Sequence changes in a minibinder against an ASCH domain-containing protein

The target was an ASCH domain-containing protein from Caldiarchaeum subterraneum.

Target sequence: MEKKWTAKNSGSELDGLIVKQPYANQIINRLKKWEMRTKPPPKEKIGRRIYLLSAGYVLGIIMITGVKGPFNQRELKQYQRFHLGASPRYKYAWVVKVVKKFRRPRKYVHPWGAQVWVRDVKYAR

Starting binder sequence: DDEEDQDPDSQEYLAEMAGLLQQIIANLLQKMDEIPPEFYSGADRALRAKLTAEFKALSAKISAKGSATKAEVEELKSILEQLWDIEDAAVKNE

The predicted pose of the binder on its target:
Amino acid sequence: MEKKWTAKNSGSELDGLIVKQPYANQIINRLKKWEMRTKPPPKEKIGRRIYLLSAGYVLGIIMITGVKGPFNQRELKQYQRFHLGASPRYKYAWVVKVVKKFRRPRKYVHPWGAQVWVRDVKYAR
Amino acid sequence: DDEEDQDPDSQEYLAEMAGLLQQIIANLLQKMDEIPPEFYSGADRALRAKLTAEFKALSAKISAKGSATKAEVEELKSILEQLWDIEDAAVKNE
């Protein structure tokens, strides 16, 4: 009983990655394998559980498992099935896997000015 | 309950997947229009036309019902995979 509840609350101390829709829903449903960015991920984030954040909600828990790129325009066309039509300005692929999709997204406290990362995500009431 | 993965056979999951796949297929078709037609083989242009018609018919059927079956979601995935193969071939020729 309390063990199950405590495990859920322990997850609330993870960092979170902000991803815009529709890409966040594509990621959490295991359709989009690569999150495309202009830069590689911070090395310390690779292999760590992180929350997937979009539009004020926590969708679940993912992991960045690696990085690919930088890609040129022709390579991006070849890899359409992984990035699902990302802007050609984003040349690095953050390879992602879904650890857990929450059945119901959870509101979180969005710190003013955060654009990519939220440190130690806290759920909102 | 909120931390558990959604049942992949639930009507809620199937409806979500169908909607996402429809968006992905529509966007892919738009991207494929950006490749000049001379880079597609005649066979691939014919197959794309057939797949596009199948996609439109399937999308209309799902919309009319307001729901999607597991078989319909798998059919959308199959259409998408075949369209990816057509695009890959055209990109190689470009």

All structures were predicted, and all binding outcomes were computed from them rather than measured.

Trial 1 changed the binder by D5L, E16D and D88N, and predicted binding was weaker. In the N-terminal loop, L5 rested against target K100, which D5 had only grazed. In helix 1, the shorter D16 lost the hydrogen bond to target N29 and the salt bridge to target K101, while in helix 3 the neutral N88 gave up the salt bridge to target R81. Losing two charge pairs probably outweighed the new packing, and the starting design remained the parent sequence.

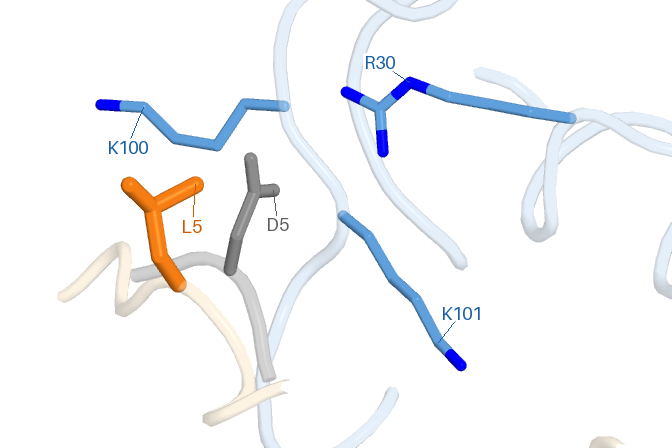
D5L near target R30, K100 and K101, with the old side chain gray, the new one orange and target residues blue. Only one of the repeated predictions is pictured each time, with dashes for its possible hydrogen bonds; the text follows the consensus of the predictions, so the two can differ.

Trial 2 combined D2E, E4K and E12K and ranked worse. Binder position 2 lost its backbone hydrogen bond to target R103, position 12 lost its salt bridge to the same arginine, and none of the new residues made a lasting contact. Two charge reversals plausibly made the binder less suited to this basic patch.

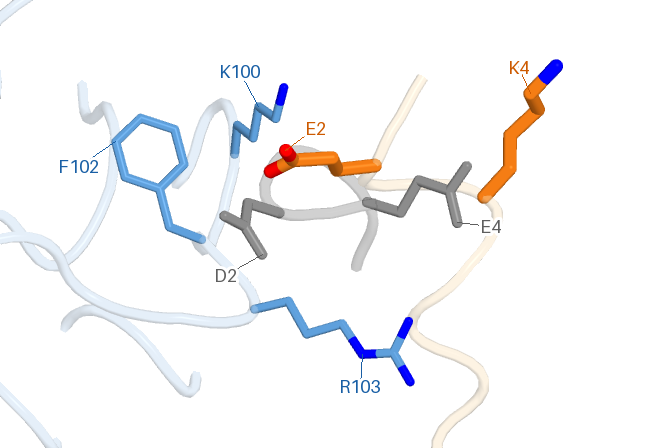
D2E and E4K near target K100, F102 and R103, with the old binder overlaid on the new pose.

Trial 3 made the single change D5E, which was predicted to stabilize the complex. The longer side chain kept its negative charge and packed against target K100. Nearby, binder E3 gained hydrogen bonds to target Y51 and Y123, and binder Q6 now bonded to target K101 backbone to backbone. The benefit may therefore have come from a better seating of the whole loop. This variant became the parent sequence.

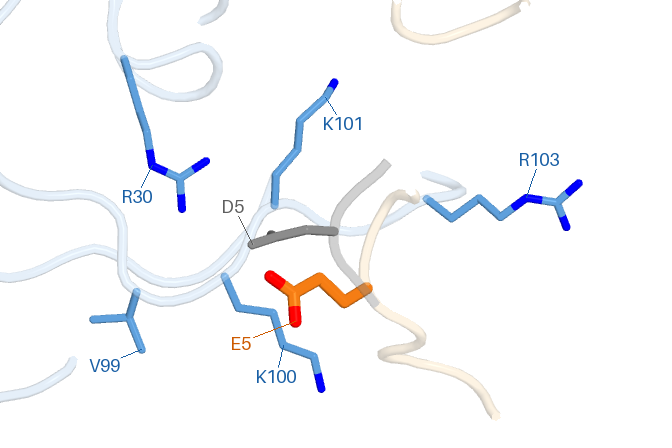
D5E with target R30, K100, K101 and R103.

Trial 4 tested P8E, and predicted binding was essentially unchanged. The loop proline had made no regular contact, whereas the glutamate formed a salt bridge with target R30. An exposed charge pair may be worth little, or added flexibility may have offset it. The change was not kept.

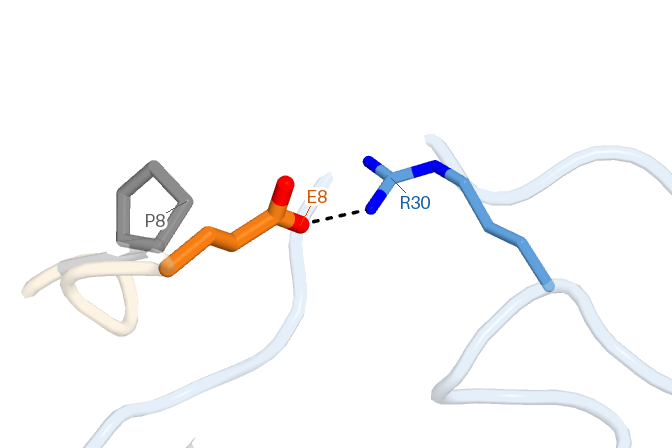
P8E with target R30.

Trial 5 introduced E4K, E16D and V91I, and the variant was predicted to bind more weakly. Binder K4 preserved the backbone hydrogen bond to target R103 but put a positive charge beside it. D16 retained the salt bridge to target K101 yet, as in trial 1, lacked the bond to target N29. In helix 3, I91 contacted target K77 but not Q78, where valine had touched both. Any of these could have contributed, and none was retained.

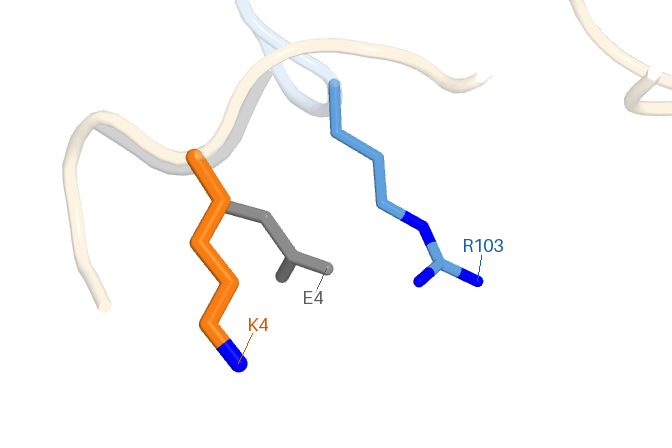
E4K with target R103.

In trial 6, D88E left the ranking about level. Glutamate formed the same salt bridge with target R81 as aspartate had, suggesting that this helix position tolerated either length of acid. The parent sequence kept D88.

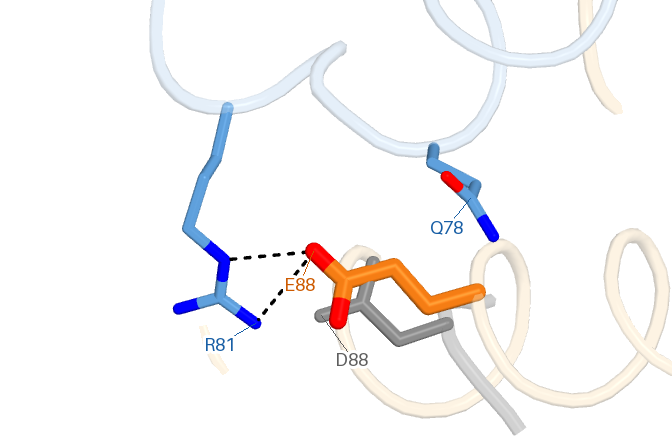
D88E with target Q78 and R81.

Trial 7 brought together L21I, W84G and V91N, and predicted binding was much weaker. Binder I21 still lay against target L31. Glycine, however, removed the indole that had packed on target R81, and the polar N91 only brushed target K77, where valine had contacted K77 and Q78. Lost nonpolar surface on helix 3 was a likely cause, perhaps compounded by glycine's poor helix propensity.

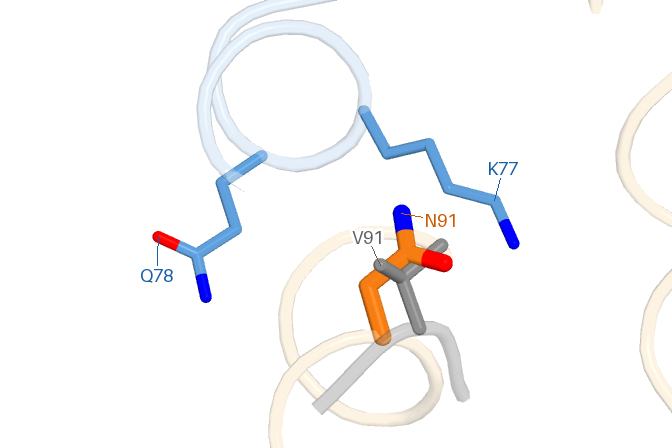
V91N with target K77 and Q78.

With E3R, L20F and E87D, trial 8 ranked far worse. No reliable binding arrangement was predicted, so new contacts could not be assigned. In the parent sequence, E3 had bonded to target Y51 and Y123, L20 had nestled against target N25, N29 and L31, and E87 had scarcely reached target Q80. The charge reversal at position 3 and the added bulk at position 20 were the likelier causes.

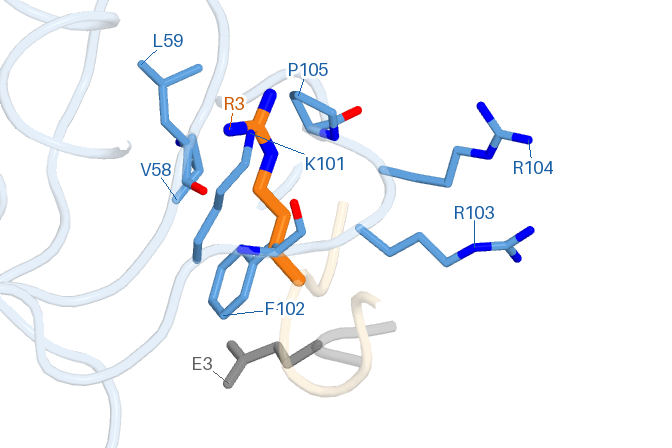
E3R near target K101, F102, R103 and R104, with the variant overlaid on the earlier design's pose.

Trial 9 tested N27F in helix 1, with no appreciable effect on predicted binding. The asparagine had made no consistent contact, and the phenylalanine lay against target G85. That glycine presumably offered the ring too little surface to matter, and the change was set aside.

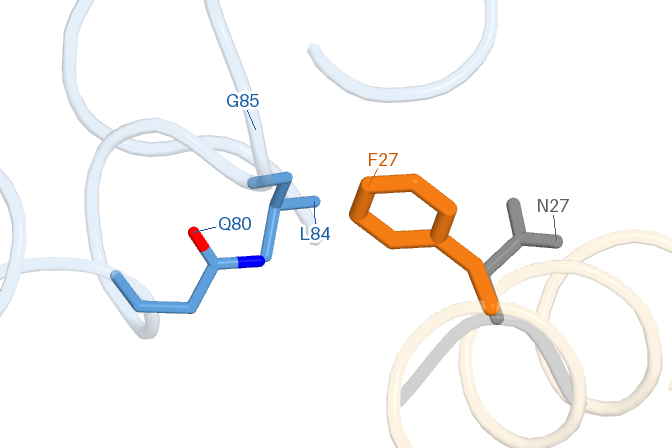
N27F with target Q80, L84 and G85.

The changes in trial 10, E5F, K31Q and E94G, were predicted to destabilize the complex considerably. Binder F5 left target K100, and the loop also lost the contacts from D2 to target R106 and from E3 to target Y51. At the C-terminus, G94 eliminated a salt bridge with target K77. Position 31 stayed marginal to the interface, so the losses at the two ends of the binder probably dominated.

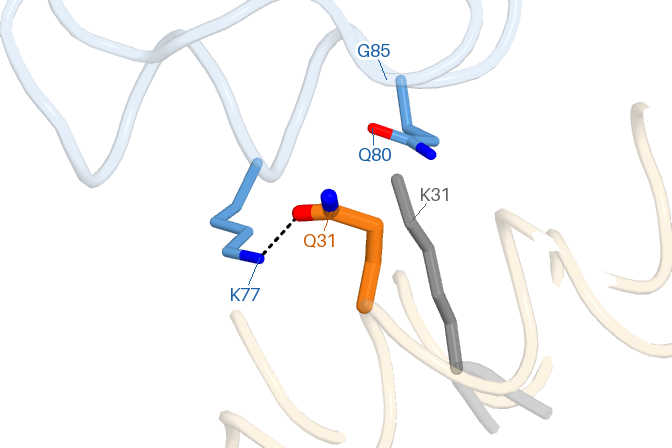
K31Q with target K77, Q80 and G85.

Trial 11 made E5W alone and was inferior by the score. Like phenylalanine, tryptophan failed to engage target K100, and the same D2 and E3 contacts disappeared. New contacts from binder N27 and L28 to target L84 and Q80, respectively, did not compensate. An aromatic residue at position 5 thus appeared to unsettle the surrounding loop.

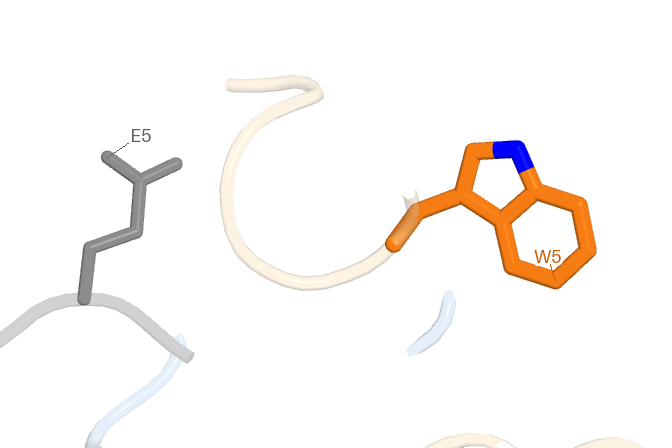
E5W, with the old binder overlaid on the new pose and no target residue close enough to draw.

Trial 12 combined D2I, Y13F and D88E and ranked on a par with the parent sequence, which was retained. Binder I2 gave up the salt bridge to target R106 but packed against both R106 and Y123, possibly an even exchange. F13 had only a faint contact with target K101, on which the tyrosine had rested, and E88 again paired with target R81.

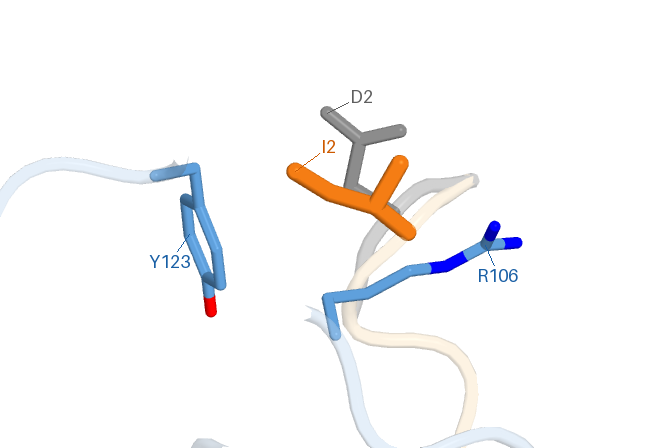
D2I with target R106 and Y123.

For E3D, E5D and W84Y in trial 13, predicted binding was weaker. The shorter D3 lost the hydrogen bonds to target Y51 and Y123 and the packing on target F102, and it paired with target R106 in place of binder D2. D5 still contacted target K100, and Y84 lay against target Q80 and R81. The results suggested that charge alone was insufficient at position 3, although reverting position 5 may also have contributed.

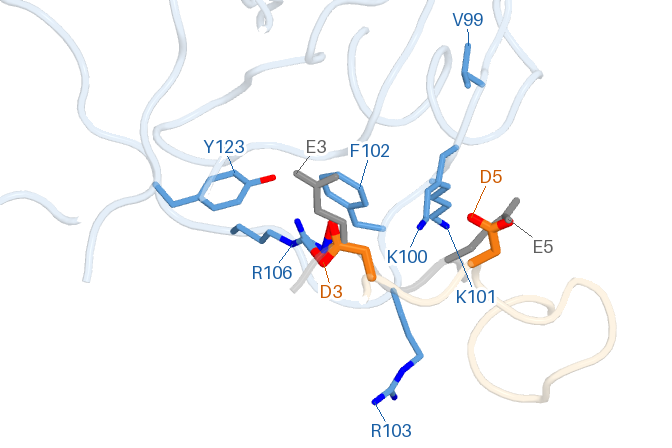
E3D and E5D with target K100, F102, R106 and Y123.

Trial 14 introduced E3K, E87T and K92E and was far inferior by the score. Binder K3 kept only the backbone hydrogen bond to target K100, losing both tyrosine bonds and the packing on target F102. Positions 87 and 92 had little target contact before or after, which pointed to the charge reversal at position 3 as the probable cause.

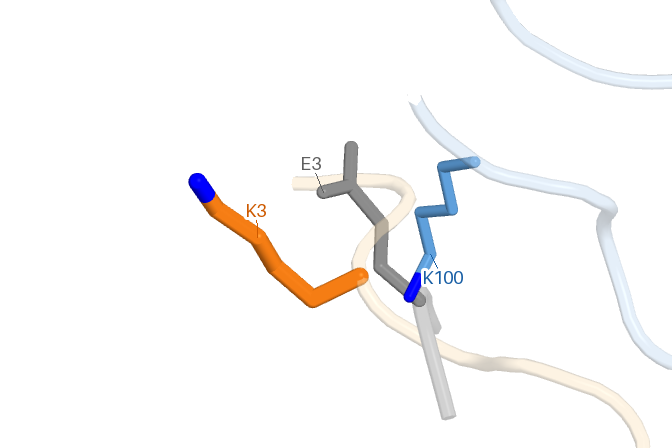
E3K with target K100, with the old binder overlaid on the new pose.

In trial 15, Q6N, D85E and E94N gave a variant predicted to bind more weakly. The shorter N6 kept its contacts with target K101 but no longer reached target R103. E85 lost the salt bridge to target R81 despite retaining its charge, and the neutral N94 lost the one to target K77. Each loss may have played a part.

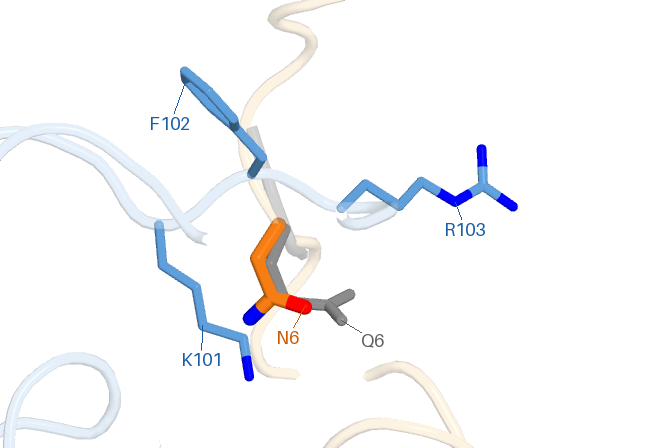
Q6N with target K101, F102 and R103.

Trial 16 combined E3F, L20Y and K92Y, and it ranked far worse. As in trial 8, the complex could not be modelled with confidence. Both trials had removed the binder's E3 carboxylate and put an aromatic ring at position 20, beside target N25, N29 and L31, so those effects could not be separated. Binder K92 had been only loosely associated with target R74.

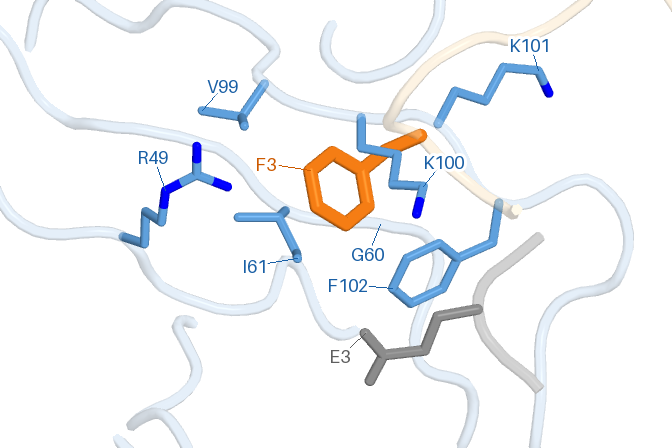
E3F near target I61, K100, K101 and F102, with the variant overlaid on the earlier design's pose.

Trial 17 made Q6M, N27F and E87K, and the variant was predicted to bind more tightly. Binder M6 preserved the backbone hydrogen bond to target K101 and the packing on K101 and R103. F27 now rested against target Q80 and L84. K87, replacing a largely idle glutamate, hydrogen-bonded to target Q80 and the backbone of target K77. Binder W84 also extended its packing to target Q80 and L84, and binder E81 gained a salt bridge to target R81. Since N27F alone had made little difference, the gain probably required at least one of the other changes. All three were carried forward.

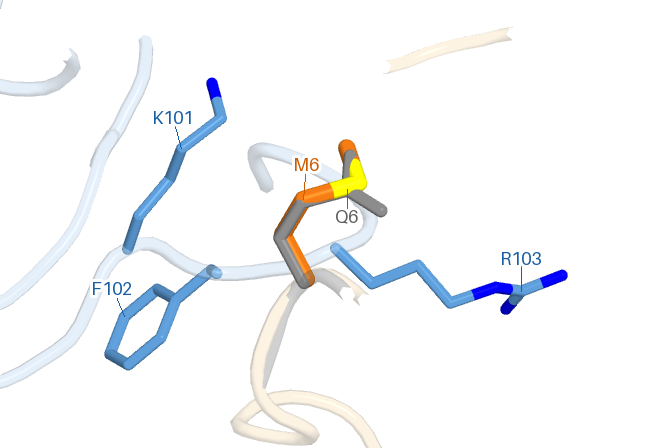
Q6M with target K101, F102 and R103.

The best design overall was that of trial 17, carrying D5E, Q6M, N27F and E87K. It ranked better than the starting design, and its interface was predicted with confidence.

Final binder sequence: DDEEEMDPDSQEYLAEMAGLLQQIIAFLLQKMDEIPPEFYSGADRALRAKLTAEFKALSAKISAKGSATKAEVEELKSILEQLWDIKDAAVKNE

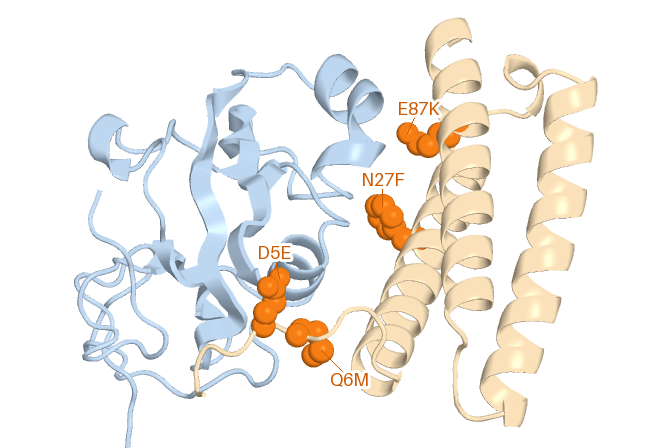
The final complex, with the target pale blue, the binder pale orange and the side chains that differ from the start as orange spheres.

The predictions favored an acidic N-terminal loop along the target's basic K100–R106 segment, with binder E3 reaching target Y51 and Y123, E5 against target K100, and a long side chain at position 6. In helix 1, they favored E16 bridging target N29 and K101, and aliphatic residues at 17, 20, 21 and 24 around target L31. In helix 3, the preferred arrangement surrounded target R81 with binder W84 and acids at 81, 85 and 88, and placed V91 and the terminal E94 at target K77. Binder F27 and K87 fitted together near target Q80, while position 2 appeared to accept isoleucine and position 88 either acid.

The clearest single change to avoid was tryptophan at binder position 5. With less certainty, because these changes came in combinations, the predictions also disfavored replacing E3, adding positive charge at 4 or 12, shortening E16, placing an aromatic ring at 20, removing the side chain at 84, and neutralizing the acids at 88 or 94.